The target was a bacterial DUF1805 domain-containing protein, or possibly one domain of it. Its site combined helical residues with neighbouring loops and the N-terminus.

Target sequence: MLKVEVEKGPNGRIILMDSITKVTADDAGTIVVSASHGGASSGEFACEVPLKIVFFNDAGVGKDDAGIAALSMLQERGVAAGATSHTSGRIGEAQDMWDHGEISHLNDAAKALGLTVGGSLRDQLQKLVETGL

Starting minibinder, 83 residues: SLDFDFTKEYLSKREVKKAVHMLIDEFLKVGGDRKVLKKILRVFPLKHLEQAEAFIGDFLGDVPESVIEDTKELIKEVRKEKQ

Co-folded model of the target and the binder:
Amino acid sequence: MLKVEVEKGPNGRIILMDSITKVTADDAGTIVVSASHGGASSGEFACEVPLKIVFFNDAGVGKDDAGIAALSMLQERGVAAGATSHTSGRIGEAQDMWDHGEISHLNDAAKALGLTVGGSLRDQLQKLVETGL
Amino acid sequence: SLDFDFTKEYLSKREVKKAVHMLIDEFLKVGGDRKVLKKILRVFPLKHLEQAEAFIGDFLGDVPESVIEDTKELIKEVRKEKQ
Repeated sequence: MLKVEVEKGPNGRIILMDSITKVTADDAGTIVVSASHGGASSGEFACEVPLKIVFFNDAGVGKDDAGIAALSMLQERGVAAGATSHTSGRIGEAQDMWDHGEISHLNDAAKALGLTVGGSLRDQLQKLVETGL
Repeated sequence: SLDFDFTKEYLSKREVKKAVHMLIDEFLKVGGDRKVLKKILRVFPLKHLEQAEAFIGDFLGDVPESVIEDTKELIKEVRKEKQ
């Protein structure tokens, strides 16, 4: 399973993970691009480490917003979180999510950072890390 | 690569949770393709499959119920092959 740093700049580091289960204490304060579904169990893994920002696959969202439940869990902790559409990036493939993912959902903490729904995940996160939004 | 110690007789509760989470992500990735999913499951020792089968119900509400039911059935099938 992939886990790799793809960006490092004045405003943070970006770590790609095929699965959120790869998060460790060493990832604290980083921006994590996780190719896991954004369900409640993914939120639980993400909440174990104080992340700066975390992204998931929206998994088509599903009944009762199950595929993005992690976003509200992270919002309760003041952690910025979002998801890319399941049609732009493949679940379980963080490189594909990074190369092609389009932001489909954001919690309020992520919106407060200036992230917007629509458009490239990579472009927005690279800009944030390099210069700010 | 899998991040589990298959030489252990039993996985910890956290290790079981990770294994089940990874199986669910793989199920979603391959659209429930039984051949692909069974190939993955066959890597696990019998006792670890028993733990995964017992734990997977904790994911109700996380993904559609059919994903849980189908994954559990696949685990049962692979367990039967190994017995």

The binder laid helix 1 across target T21, H37, S41 and F45, with target E44 and E48 toward one end and I91 and E93 toward the other. Binder helix 3 and the loop after it approached target H37 through S41. Each candidate made one change to the template, meaning the best design up to that point. All structures and binding outcomes here were computed, not measured.

## Candidate 1: H21A

Binder H21, in helix 1, sat against target T21, H37, S41 and F45 and hydrogen-bonded to S42. The H21A change severely compromised predicted affinity. The variant could not be placed reliably on the target, so its contacts were unknown. The imidazole probably filled the middle of the site and supplied a polar contact, neither of which a methyl group could do.

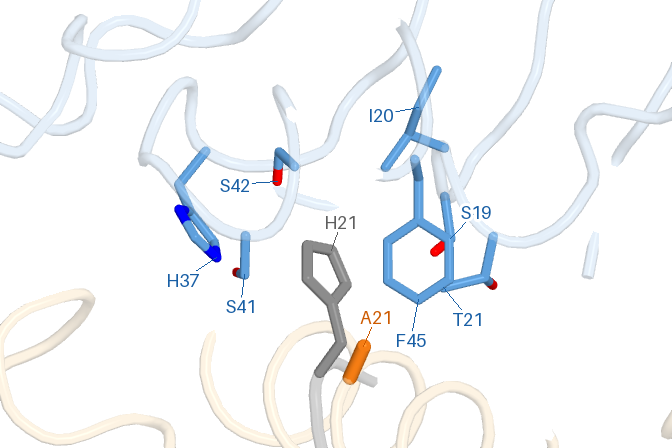
H21A, with the old side chain in gray, the new one in orange, and target residues including T21, H37, S41, S42 and F45 in blue. The close-ups each come from a single predicted structure, whose polar contacts are dashed; some don't hold up in repeat predictions, and the text doesn't count them.

## Candidate 2: K18L

Binder K18, also in helix 1, lay against target T21 and F45. With K18L, the binder was predicted to bind far less readily. Leucine still touched both residues, so the contacts did not explain the loss, and a more hydrophobic side chain beside an aromatic ring had brought no benefit.

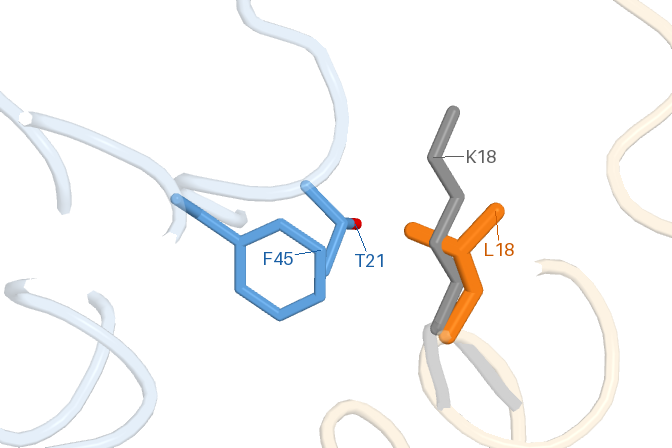
K18L beside target T21 and F45.

## Candidate 3: R14K

R14K exchanged one positive side chain for another at a helix 1 position that formed a salt bridge with target E48. Relative to the template, modelled affinity was neither raised nor lowered. Lysine kept the bridge, suggesting that the charge mattered more than the group carrying it. The template retained arginine.

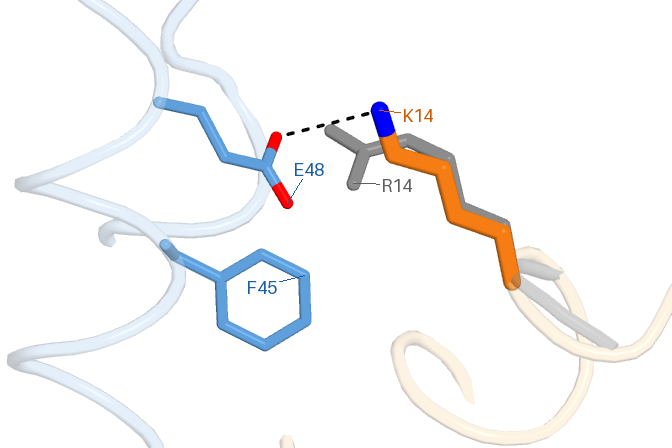
R14K with target F45 and E48.

## Candidate 4: D62Y

Binder D62, in the loop after helix 3, touched target G39 and S41 and hydrogen-bonded to the S41 side chain and the backbone of A40 and S41. All told, the D62Y variant was predicted to bind much more weakly. No dependable bound arrangement emerged. A small carboxylate suits the exposed backbone NH groups at the start of a helix, and tyrosine probably could neither cap this target helix nor fit the space.

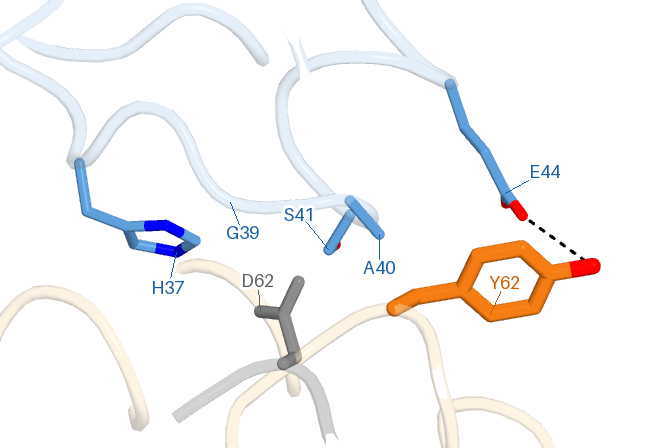
D62Y with target H37, G39, A40, S41 and E44.

## Candidate 5: F59L

Binder F59, in helix 3, rested on target S41. The F59L variant's predicted affinity stayed about level with the template's, and the change was not kept. Leucine only grazed S41, while binder D62 picked up contact with target A40. The aromatic ring seemed to contribute little that leucine could not.

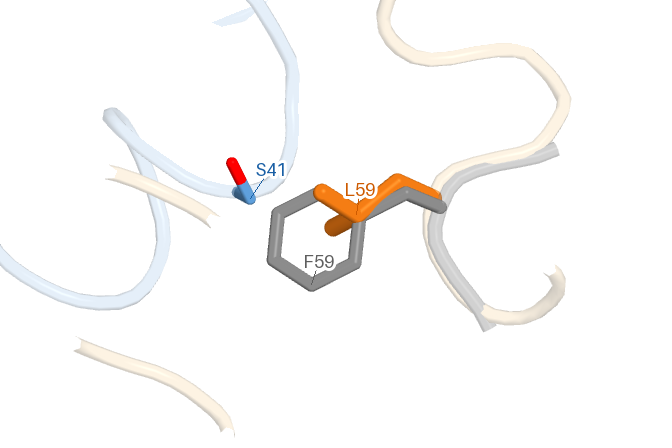
F59L next to target S41.

## Candidate 6: D3Y

Binder D3, in the N-terminal loop, formed a salt bridge with target K22. For the D3Y variant, the modelled interface bound about as well as before. Tyrosine gave up the bridge and leaned on target T21 and K22, so the added packing may have offset the lost charge pair. D3 stayed.

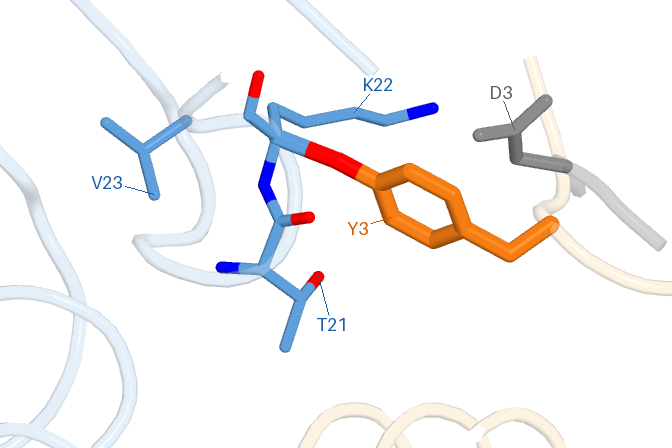
D3Y with target T21, K22 and V23.

## Candidate 7: M22Q

Binder M22, in helix 1, touched target M1. The M22Q change boosted predicted affinity and became part of the template. Glutamine preserved the M1 contact and added a hydrogen bond to target T21. It has roughly the reach of methionine but ends in an amide, which probably made it a better partner for the threonine hydroxyl.

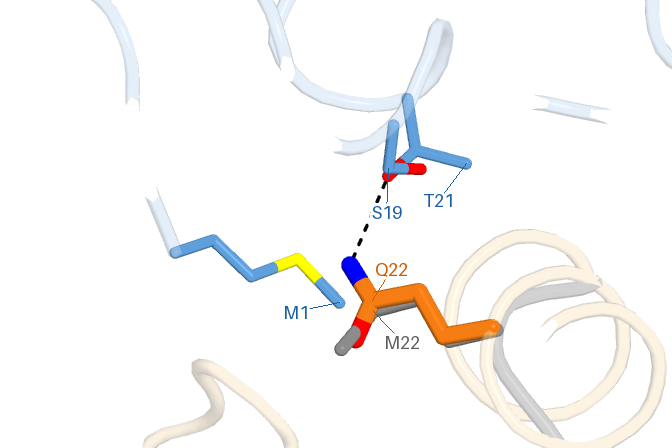
M22Q with target M1, S19 and T21.

## Candidate 8: D62A

In the new template, binder D62 hydrogen-bonded to target H37 on top of its contacts with G39, A40 and S41. Carrying D62A, the binder was expected to bind much less readily. Alanine only brushed target H37, G39 and A66. Despite some new helix 1 contacts, binder D25 lost its hold on target I91 and the H37 backbone, and binder K29 lost its salt bridge to target E93. Removing the carboxylate seemed to unsettle the wider interface.

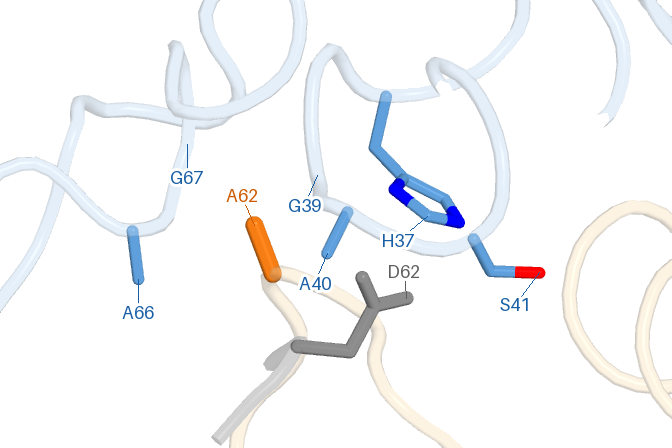
D62A with target residues including H37, G39, A40, S41 and A66.

## Candidate 9: K18Q

K18Q put a neutral amide where the binder's lysine had lain against target T21 and F45. Compared with the template, computed affinity was essentially unchanged. Glutamine kept both contacts and hydrogen-bonded to the T21 backbone, but target H37 lost its hydrogen bond with binder D62 and its contact with binder V63. The gain and losses may have cancelled, and lysine was retained.

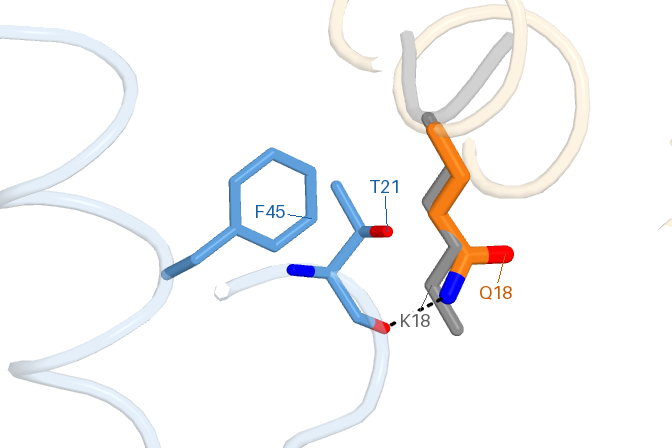
K18Q beside target T21 and F45.

## Candidate 10: K18I

K18I replaced the same lysine, on target T21 and F45, with a branched hydrocarbon. Overall, the variant was predicted to bind no differently, and it was not adopted. Isoleucine touched both residues, just as leucine had. The contacts did not reveal why these isomers fared so differently, although they were tried on different templates.

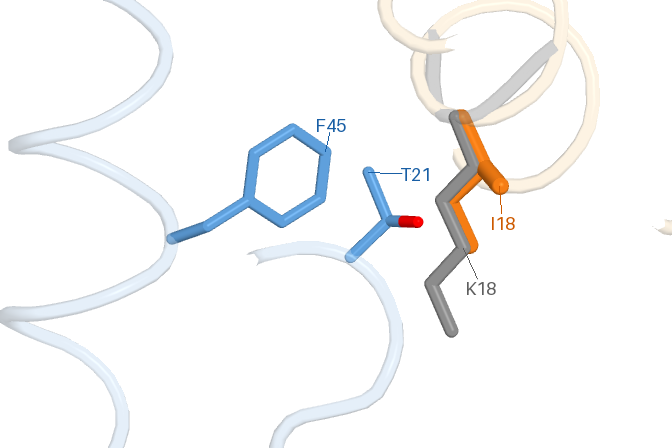
K18I beside target T21 and F45.

## Candidate 11: D25H

Binder D25, in helix 1, hydrogen-bonded to target S36 and the H37 backbone and nestled against S36 and I91. The D25H variant's predicted affinity sank below the template's. Histidine instead touched target M1, D18, S19 and G92, and the bridge from binder K29 to target E93 disappeared. The new packing, including binder Q22 against target T21, apparently did not repay the lost polar bonds.

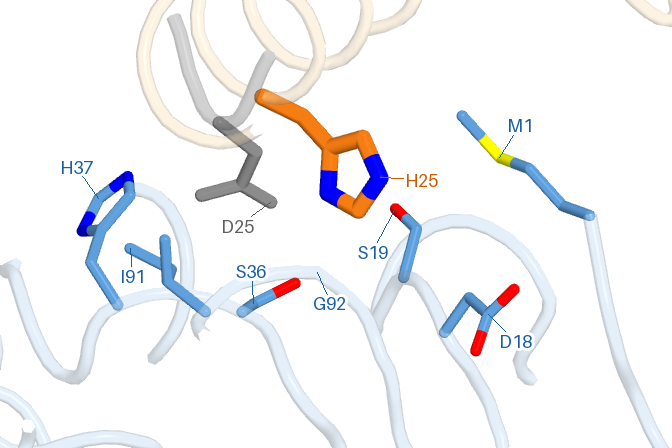
D25H among target M1, D18, S19, S36, H37, I91 and G92.

## Candidate 12: S1R

Binder S1, at the tip of the N-terminal loop, made only glancing contact with target M1. With S1R, the interface bound no differently in the model. Arginine also just skimmed M1, while binder D3 gained packing against target K22. The position was probably too peripheral for the added charge to matter, and serine stayed.

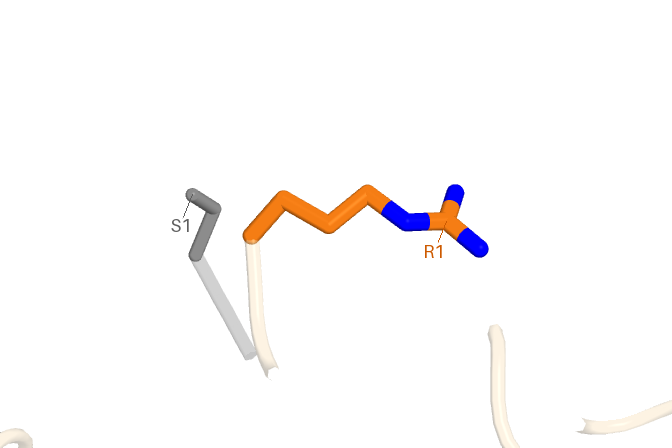
S1R, with no target residue close enough to be drawn.

## Candidate 13: D62G

D62G removed the binder loop side chain that engaged target H37, G39, A40 and S41. The change sharply compromised predicted affinity. Glycine made only faint contact with target H37, G39, A59, A66 and G67, and binder D25 and K29 suffered the same losses as with alanine. Since bulky, small and absent side chains had all fared badly here, the missing carboxylate was the likeliest common cause.

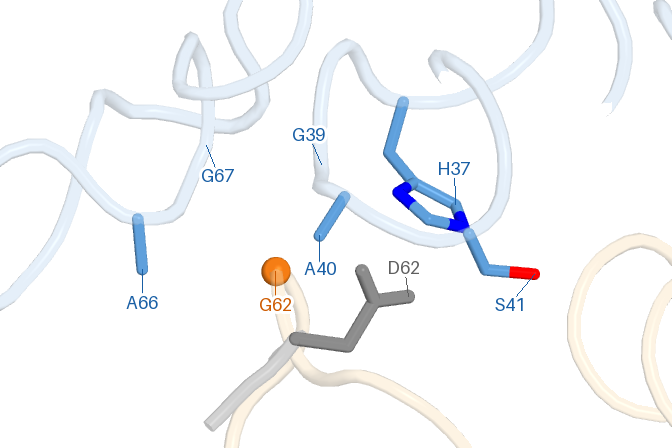
D62G with target H37, G39, A40, S41, A66 and G67.

## Candidate 14: L2V

Binder L2, in the N-terminal loop, scarcely reached target M1. With L2V, the binder was predicted to bind more readily, and the change joined M22Q in the template. Valine's contact with M1 was just as marginal, so the contacts did not explain the gain. An effect on the shape of the loop was one possibility.

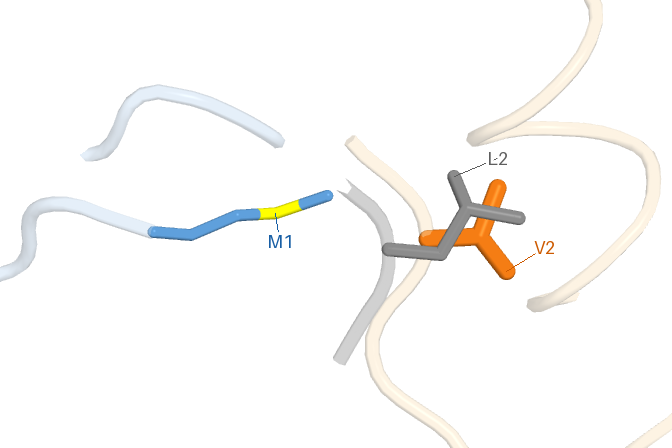
L2V near target M1.

## Candidate 15: K18Q

K18Q was tried on the template that now carried V2, where binder K18 still touched target T21 and F45. Relative to that template, predicted affinity was lowered. Glutamine again kept both contacts and bonded to the T21 backbone, leaving the drop unexplained. An extra hydrogen bond did not guarantee a gain, and the effect of this change seemed to depend on its background.

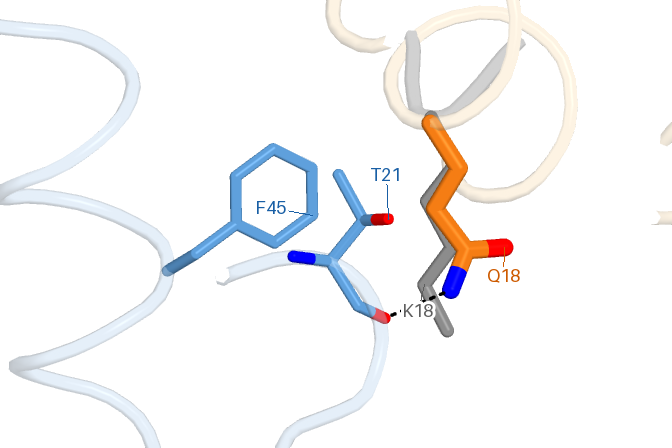
K18Q with target T21 and F45.

## Candidate 16: L28I

Binder L28, in helix 1, sat against target H37 and I91. All told, the L28I variant bound far more weakly in the model. Isoleucine kept both partners, and binder D3, K29 and D62 even gained packing, so the contacts offered no explanation. Branching closer to the backbone may have strained the helix or spoiled the fit.

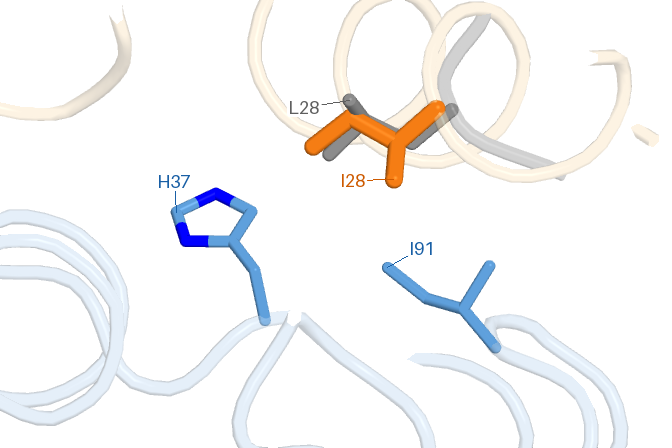
L28I beside target H37 and I91.

## Candidate 17: V36K

Binder V36, in helix 2, had no consistent contact with the target. The V36K variant's computed affinity fell far below the template's. Lysine found no lasting target partner either, though binder H21 gained contacts with target I20, S36 and S42. The cause was probably indirect, perhaps a long, charged side chain disturbing the packing of the binder's own helices.

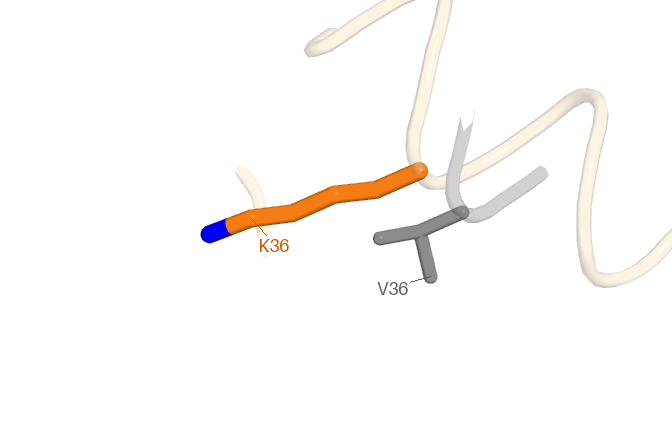
V36K, with no target residue near enough to be shown.

## Candidate 18: K18D

K18D reversed the charge of the binder lysine lying on target T21 and F45. The resulting interface was predicted to bind much worse. Aspartate touched T21 but no longer F45, and new packing by binder D3 and R14 did not compensate. It was probably too short to cover the ring, and its charge may have been unwelcome on a target face carrying E44 and E48.

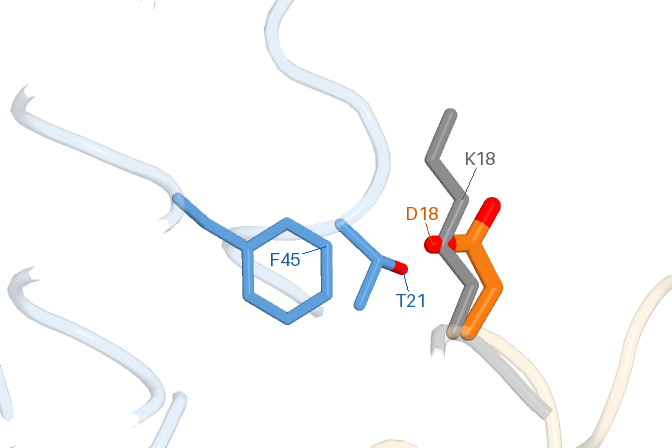
K18D beside target T21 and F45.

## The resulting design

The best design carried M22Q and L2V. It was predicted to bind far better than the starting minibinder, and its interface was modelled with confidence.

Final sequence: SVDFDFTKEYLSKREVKKAVHQLIDEFLKVGGDRKVLKKILRVFPLKHLEQAEAFIGDFLGDVPESVIEDTKELIKEVRKEKQ

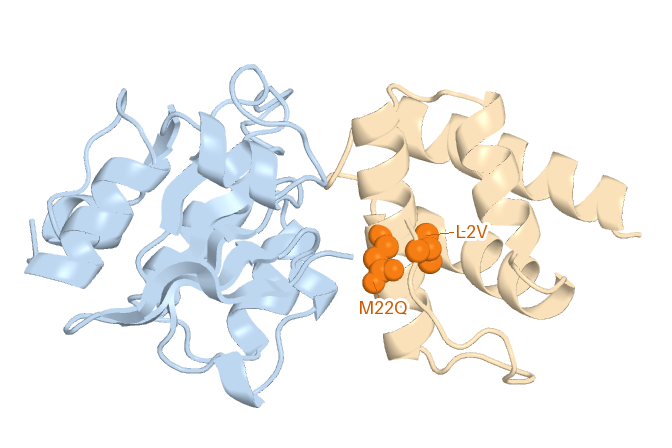
The whole final complex, with the target in pale blue, the binder in pale orange, and the changed side chains V2 and Q22 as orange spheres.

## What this target wanted

The predictions favored a closely fitted polar centre. That meant histidine at binder position 21, among target T21, H37, S41, S42 and F45, and aspartate at 62, bonding to the start of the target helix at A40 and S41. They also favored aspartate at binder position 25, for target S36 and the H37 backbone, and glutamine over methionine at 22, for a hydrogen bond to target T21.

Around that centre, they preferred leucine to isoleucine at binder position 28, against target H37 and I91, and valine to leucine at 2, for unclear reasons. Nothing tried at binder position 18 improved on lysine. Binder R14, K17 and K29 paired with target E48, E44 and E93, respectively, though only R14 was varied, and lysine served equally well there. Binder positions 1, 3 and 59 each tolerated the one change tried.

The changes to avoid, by these predictions, were replacing binder H21, D25 or D62, putting leucine or aspartate at 18, moving the side-chain branch at 28, and introducing lysine at 36, even though that position made no steady contact with the target.